Antibody mutations at the interface with a DUF2283 protein

The target is a DUF2283 domain-containing protein from Pseudomonadota. Its site spans strands and loops, mixing hydrophobic side chains with acidic ones.

Target sequence: MKITYDDQDDILHIEFSKEPIIKDVSHGWNVNIGFGTKGIVEITILEAKAGGYWPLENAKELLLLAA

Starting antibody Fv: VH: EVQLVQSGAEVKKPGESLKISCKGSGYSSVRLNIGWVRQMPGKGLEWMGLIARGDSGTEYSPSFQGQVTISADKSITTAYLQWSSLKASDTAMYYCARSFGRVNYILISWGQGTLVTVSS VL: DIVMTQTPLSSPVTLGQPASISCRSSQSLKNSDGKYSLSWLQQRPGQPPRLLIYEASKRFSGVPDRFSGSGAGTDFTLKISRVEAEDVGVYYCMQSAQLPPTFGGGTKVEIK

Antibody residues carry H: for the heavy chain or L: for the light chain, and target residues have no prefix. Numbering is sequential along each chain. All structures and changes in binding here are predicted by a computational model, not measured.

At the start, H:Phe100 in CDR-H3 lies against Asn30, Val31, Asn32, Thr44 and Leu46. H:Ile106, H:Ile108, L:Tyr54 and L:Phe60 gather around Trp29, on a target loop, while H:Arg31 forms a salt bridge with Glu42.

1. Mutating H:Val103 to Ser in CDR-H3 is expected to enhance affinity. Neither residue holds a steady contact with the target, so any benefit is probably indirect. Elsewhere, H:Tyr27 gains packing against Leu46, and hydrogen bonds form from H:Ser29 to Asp6 and from L:Glu55 to the Gly28 backbone. The serine is carried forward.

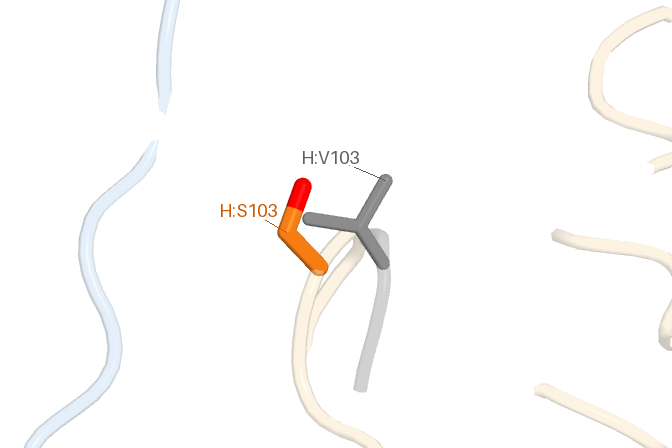
H:Val103 to Ser, with the old side chain gray and the new one orange; target residues, blue in close-ups, are too distant to appear here. Throughout, dashed lines are the polar contacts of just the one model drawn; the discussion ignores those that don't recur across predictions.

2. H:Tyr27 to Gly, L:Lys35 to Met and L:Ser61 to Gln make the antibody far less likely to bind, by the model, than the best design so far. In CDR-H1, the tyrosine packs against Asp9, Ile11 and Leu46 and hydrogen-bonds to Asp9 through its backbone, whereas glycine only grazes this patch. L:Gln61 loses the serine's hydrogen bond to Glu47, and L:Met35 gives up a faint contact with His27. Removing the ring plausibly matters, but its share cannot be separated.

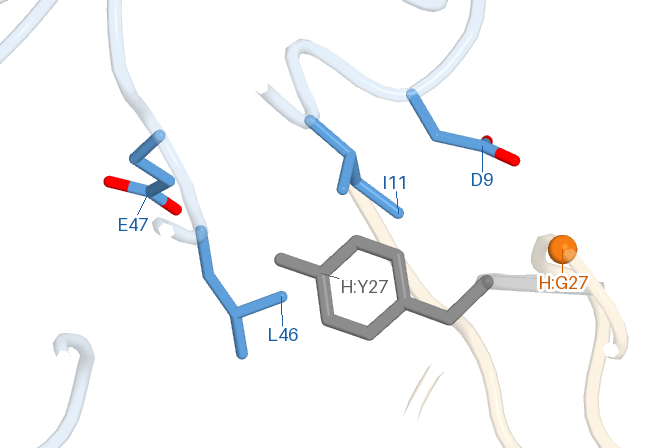
H:Tyr27 to Gly, beside target Asp9, Ile11, Leu46 and Glu47.

3. Combining H:Ser29 to Asn, H:Phe100 to Arg and H:Gly101 to Lys is expected to reduce affinity sharply. The model cannot place this antibody reliably, so only the old contacts offer clues. Arginine brings charge to a partly hydrophobic patch, lysine adds bulk where glycine skims Asp24, Ser26 and Asn32, and the serine that bonds to Asp6 is replaced.

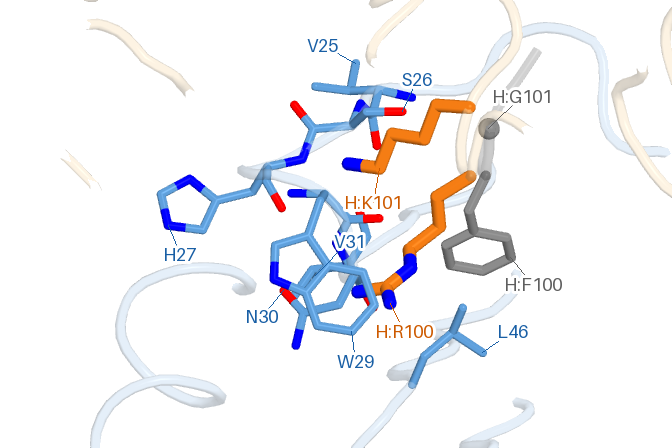
H:Phe100 to Arg and H:Gly101 to Lys, laid onto the earlier pose near target Ser26, Trp29, Val31 and Leu46.

4. With H:Tyr27 to Asp alone, the design is less likely to bind, by the model. The ring's packing gives way to a carboxylate near Asp6, where like charges probably repel. The hydrogen bonds from H:Ser29 and L:Glu55 also disappear, and gains at Glu42 and Asp24 do not compensate.

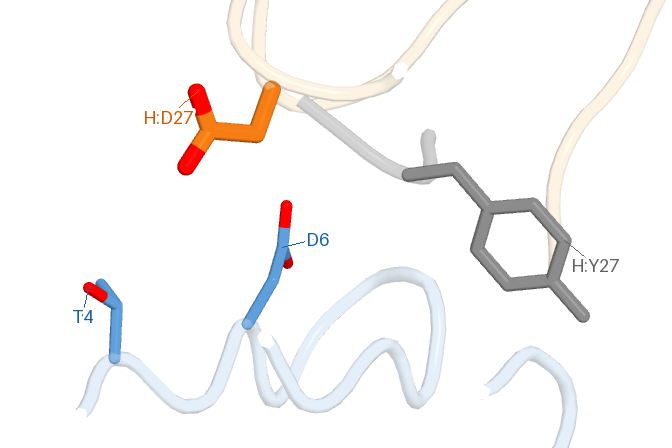
H:Tyr27 to Asp near target Thr4 and Asp6, with the old antibody laid onto the new pose.

5. L:Lys35 to Asn, L:Tyr54 to Lys and L:Phe60 to Trp are together expected to reduce affinity greatly. No dependable pose emerges. Beforehand, the framework tyrosine rests on Gly28 and Trp29, and the CDR-L2 phenylalanine also meets Trp29. Trading one ring for a charged chain while enlarging the other may spoil the fit around this loop.

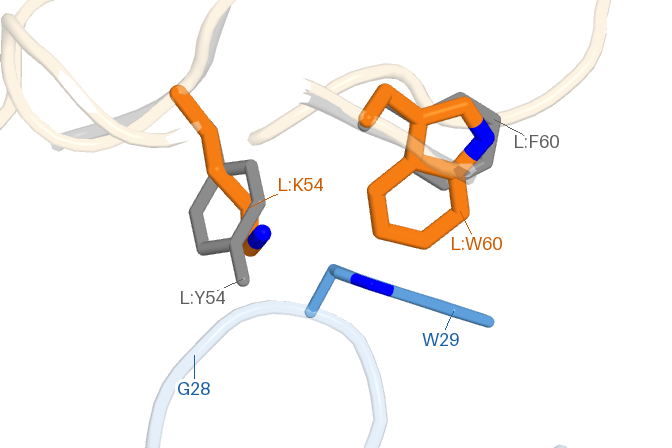
L:Tyr54 to Lys and L:Phe60 to Trp, laid onto the earlier pose beside target Gly28 and Trp29.

6. H:Ala52 to Tyr, H:Phe100 to Leu and H:Ile108 to Tyr give a design that is more likely to bind, by the model. Leucine keeps all the phenylalanine's partners, and H:Tyr108 reaches Leu46 as well as Trp29, suggesting that its ring covers the hydrophobic surface more fully. H:Tyr52 in CDR-H2 has no steady target contact. Elsewhere, H:Val2 meets Asp9 and H:Arg31 regains its starting salt bridge, although H:Tyr27 loses some packing and H:Ser29 its hydrogen bond. The mutations share the credit, and all three are carried forward.

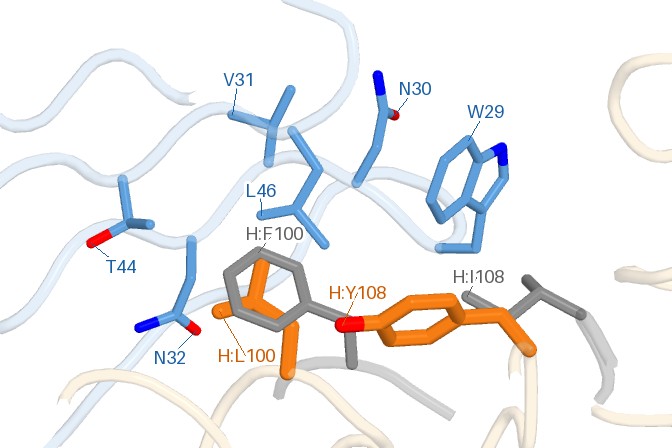
H:Phe100 to Leu and H:Ile108 to Tyr, with target Trp29, Asn30, Val31, Asn32, Thr44 and Leu46.

7. Changing H:Leu100 to Trp is expected to reduce affinity by a wide margin. Tryptophan touches the same residues and even adds a hydrogen bond to the Trp29 backbone, so the contacts do not explain the loss. Since both leucine and phenylalanine are accommodated, the larger indole may exceed the room available.

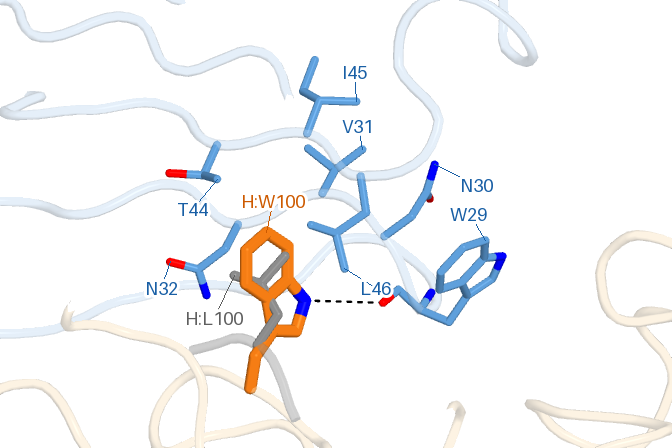
H:Leu100 to Trp among target Trp29, Asn30, Val31, Asn32, Thr44 and Leu46.

8. After H:Arg31 to Lys, H:Arg53 to Glu and H:Ser103 to Pro, the antibody is much less likely to bind, by the model. Its position on the target becomes uncertain. Lysine keeps the positive charge but may not reproduce arginine's reach to Glu42 and His13. Proline removes a backbone hydrogen-bond donor and constrains CDR-H3 near Asp24, while H:Arg53 has no steady contact to lose.

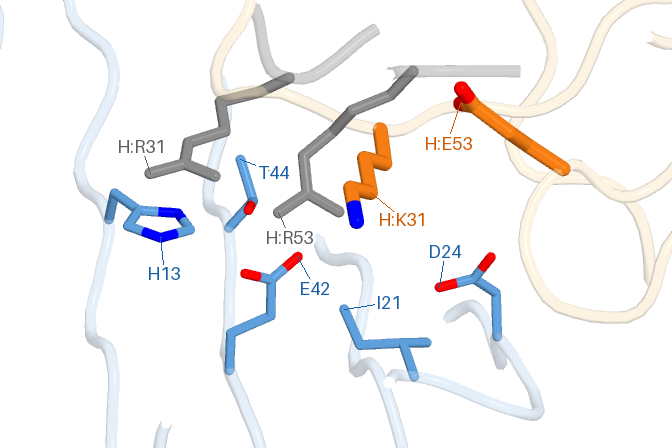
H:Arg31 to Lys and H:Arg53 to Glu, with target His13, Ile21, Asp24 and Glu42.

9. H:Ser29 to Lys is expected to leave affinity about the same. In the best design so far, this CDR-H1 serine has no stable partner. Lysine lands near the target's Lys2 and Lys18, and perhaps its flexibility and exposure to water soften the repulsion. The mutation is not kept.

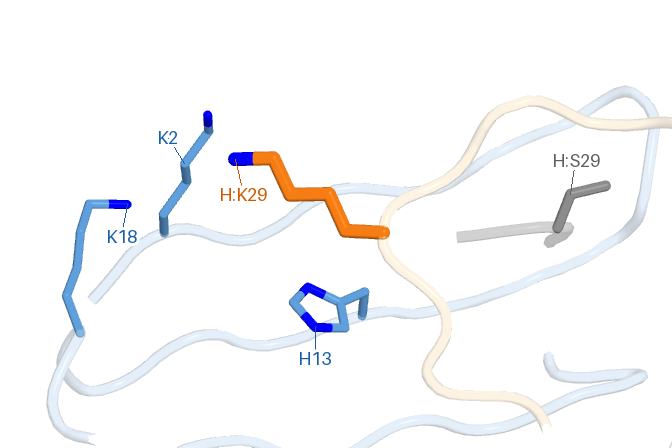
H:Ser29 to Lys near target Lys2, His13 and Lys18, with the old antibody laid onto the new pose.

10. H:Leu100 to Phe, H:Ser103 to Val and H:Tyr108 to Asp leave the design far less likely to bind, by the model. There is no trustworthy pose to inspect. The first two mutations restore starting residues, so suspicion falls on the aspartate, which puts a charge where isoleucine or tyrosine covers Trp29. That mutation is not tested alone.

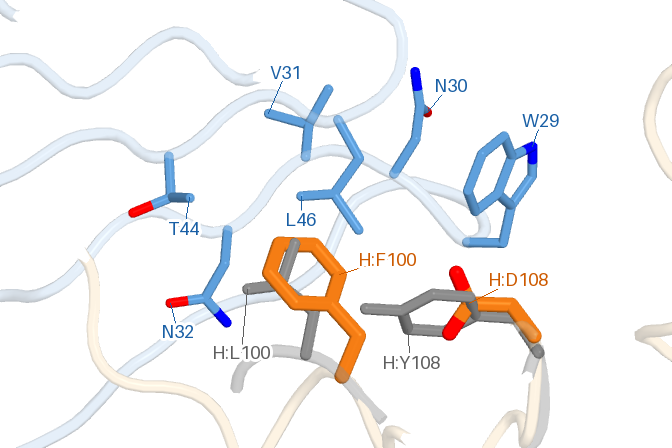
H:Leu100 to Phe and H:Tyr108 to Asp, with target Trp29, Val31, Thr44 and Leu46.

11. The combination of H:Ser28 to Trp, H:Arg31 to Ser and H:Arg102 to Trp is expected to reduce affinity. H:Trp28 finds no lasting partner, while H:Trp102 preserves the contacts with Asp24 and adds packing against Ile21. H:Ser31 offers Glu42 a hydrogen bond in place of the salt bridge and loses His13. The added hydrophobic contact may be too little to repay the lost charge pairing.

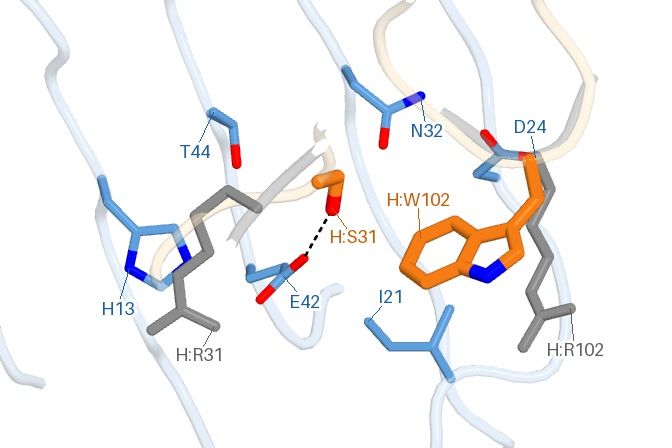
H:Arg102 to Trp and H:Arg31 to Ser, with target His13, Ile21, Asp24 and Glu42.

12. A design with H:Arg31 to Gln, H:Arg53 to Asn and L:Glu55 to Leu is less likely to bind, by the model. Neutral glutamine only brushes Glu42, and the leucine side chain in CDR-L2 cannot hydrogen-bond to the Gly28 backbone. Either loss could contribute. H:Asn53, like the arginine before it, makes no steady contact.

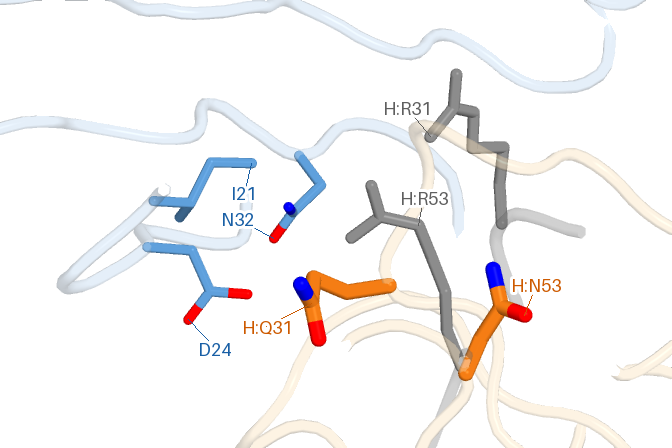
H:Arg31 to Gln and H:Arg53 to Asn near target Ile21, Asp24 and Asn32, with the old antibody laid onto the new pose.

13. Together, H:Ile106 to Val, L:Glu55 to Leu and L:Phe60 to Met are expected to reduce affinity steeply. The shorter valine no longer reaches Trp29, and methionine still touches it but lacks an aromatic face. The hydrogen bond from L:Glu55 is lost again. Because design 12 shares that mutation and suffers less, poorer packing around Trp29 is a plausible extra cost.

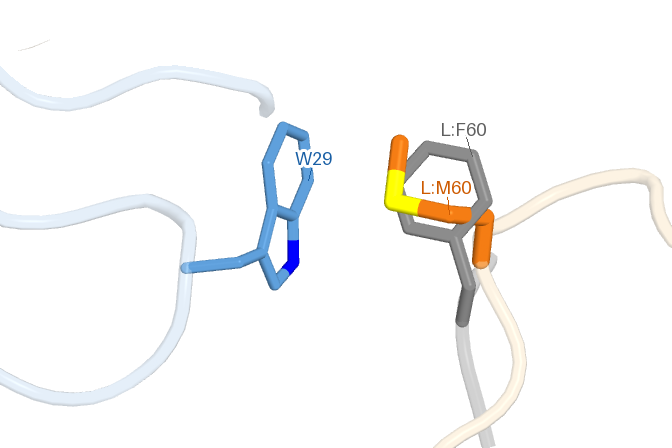
L:Phe60 to Met beside target Trp29.

14. With H:Gly26 to Ser, the antibody is about as likely to bind, by the model, as the best design so far. Glycine makes only glancing contact with Asp9, and serine makes none that persists. This edge of CDR-H1 seems to tolerate a small side chain without benefiting, and glycine stays.

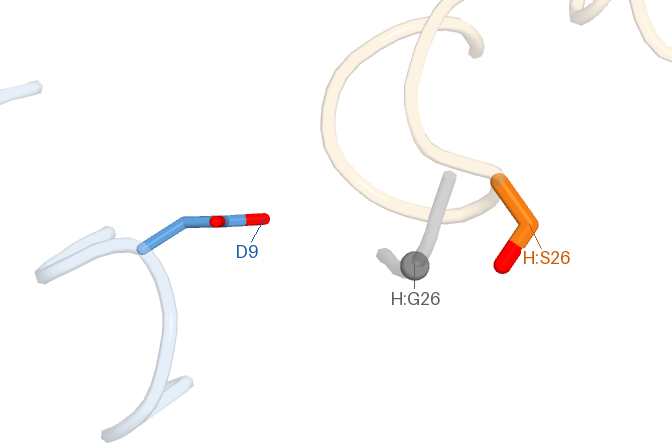
H:Gly26 to Ser near target Asp9.

15. Introducing H:Ser28 to Leu, H:Gly101 to Ser and L:Lys35 to Gln is expected to reduce affinity. Leucine gains packing against Ile11 and His13, and serine hydrogen-bonds to Ser26 and Asn32. However, H:Asn104 stops packing against Ser26, and the light chain's faint contact with His27 goes. One possible reading is that a side chain at H:101 disturbs how CDR-H3 sits, offsetting the new contacts.

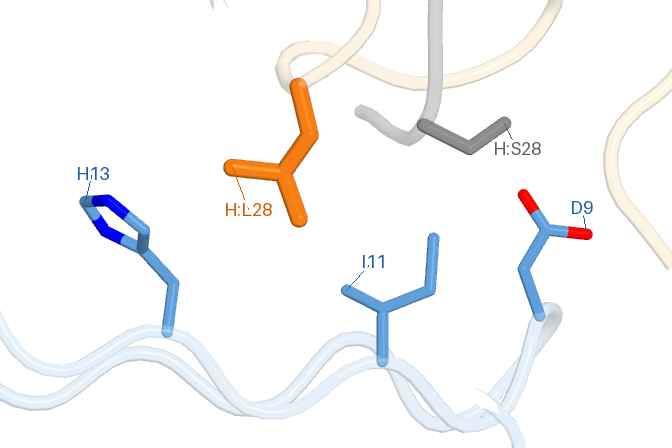
H:Ser28 to Leu, with target Asp9, Ile11 and His13.

16. H:Asn104 to His makes the design less likely to bind, by the model. Both CDR-H3 residues lie against Ser26, but only asparagine hydrogen-bonds to the Gly28 backbone. With no other mutation involved, this suggests that the small amide supplies a bonding geometry that the histidine ring does not match.

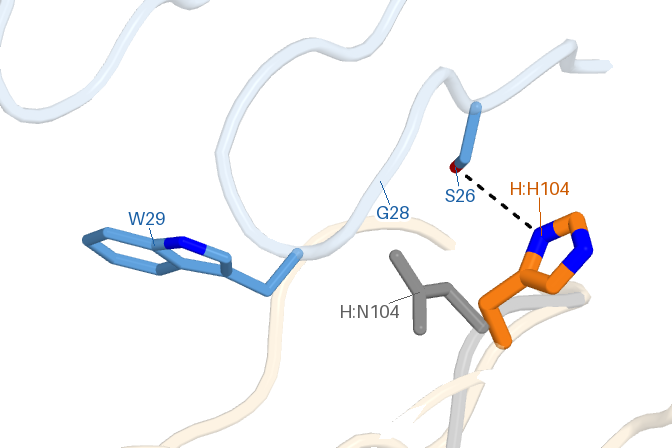
H:Asn104 to His, with target Ser26, Gly28 and Trp29.

17. H:Ser28 to Ile, H:Gly101 to Asp and H:Tyr108 to Val are expected to reduce affinity severely. The model settles on no reliable arrangement. Aspartate would bring bulk and negative charge close to Asp24, and valine is probably too short to span Trp29 and Leu46. The part played by H:Ile28 is unclear.

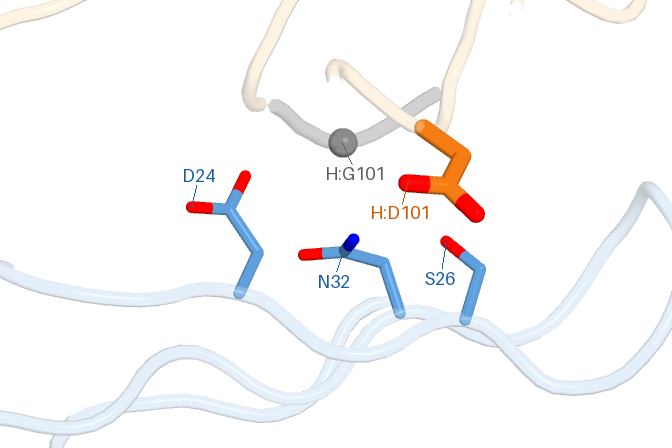
H:Gly101 to Asp, with target Asp24, Ser26 and Asn32.

18. With H:Leu32 to Phe, H:Arg53 to Glu and H:Ser56 to Gly, the antibody is more likely to bind, by the model. The mutated residues' contacts do not show why: phenylalanine in CDR-H1 touches Leu46 less than leucine does, and neither CDR-H2 position steadily meets the target. Elsewhere, H:Ser29 settles against His13 and H:Ser103 gains backbone hydrogen bonding with Asp24, hinting at an adjustment of the loops. All three mutations are kept.

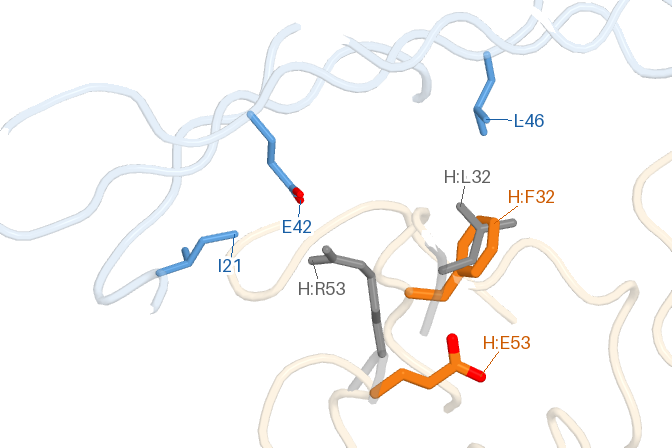
H:Leu32 to Phe and H:Arg53 to Glu, with target Ile21, Glu42 and Leu46.

Design 18, which inherits the mutations of designs 1 and 6, is the best overall. By the model, it is far more likely to bind than the starting antibody, though confidence in its interface is moderate.

Final sequence: VH: EVQLVQSGAEVKKPGESLKISCKGSGYSSVRFNIGWVRQMPGKGLEWMGLIYEGDGGTEYSPSFQGQVTISADKSITTAYLQWSSLKASDTAMYYCARSLGRSNYILYSWGQGTLVTVSS VL: DIVMTQTPLSSPVTLGQPASISCRSSQSLKNSDGKYSLSWLQQRPGQPPRLLIYEASKRFSGVPDRFSGSGAGTDFTLKISRVEAEDVGVYYCMQSAQLPPTFGGGTKVEIK

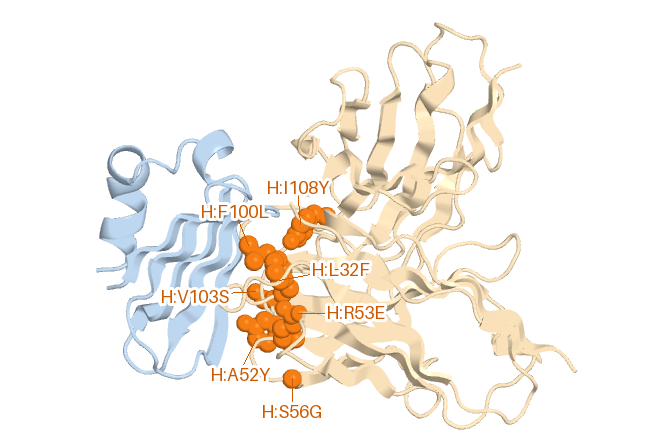
The final complex, with the target pale blue, the antibody pale orange and side chains that differ from the start as orange spheres.

The predictions favor hydrophobic cover for the target's Trp29, supplied by H:Ile106, H:Tyr108, L:Tyr54 and L:Phe60, beside a moderately sized H:Leu100 against Val31, Thr44 and Leu46. Around this core, they favor an aromatic H:Tyr27 over Asp9 and Ile11, a positive H:Arg31 paired with Glu42, and the amide of H:Asn104 at Ser26 and Gly28. The best design also keeps a compact H:Gly101, with hydrogen bonds from H:Ser103 and the H:Arg102 backbone to Asp24, and from L:Ser61 to Glu47.

Single mutations argue against tryptophan at H:100, aspartate at H:27 and histidine at H:104. With less certainty, combined mutations argue against charged or shorter side chains around Trp29, charge at H:100, added bulk at H:101 and replacing H:Arg31. The predictions favor a close fit of size and charge at these positions over simply adding contacts.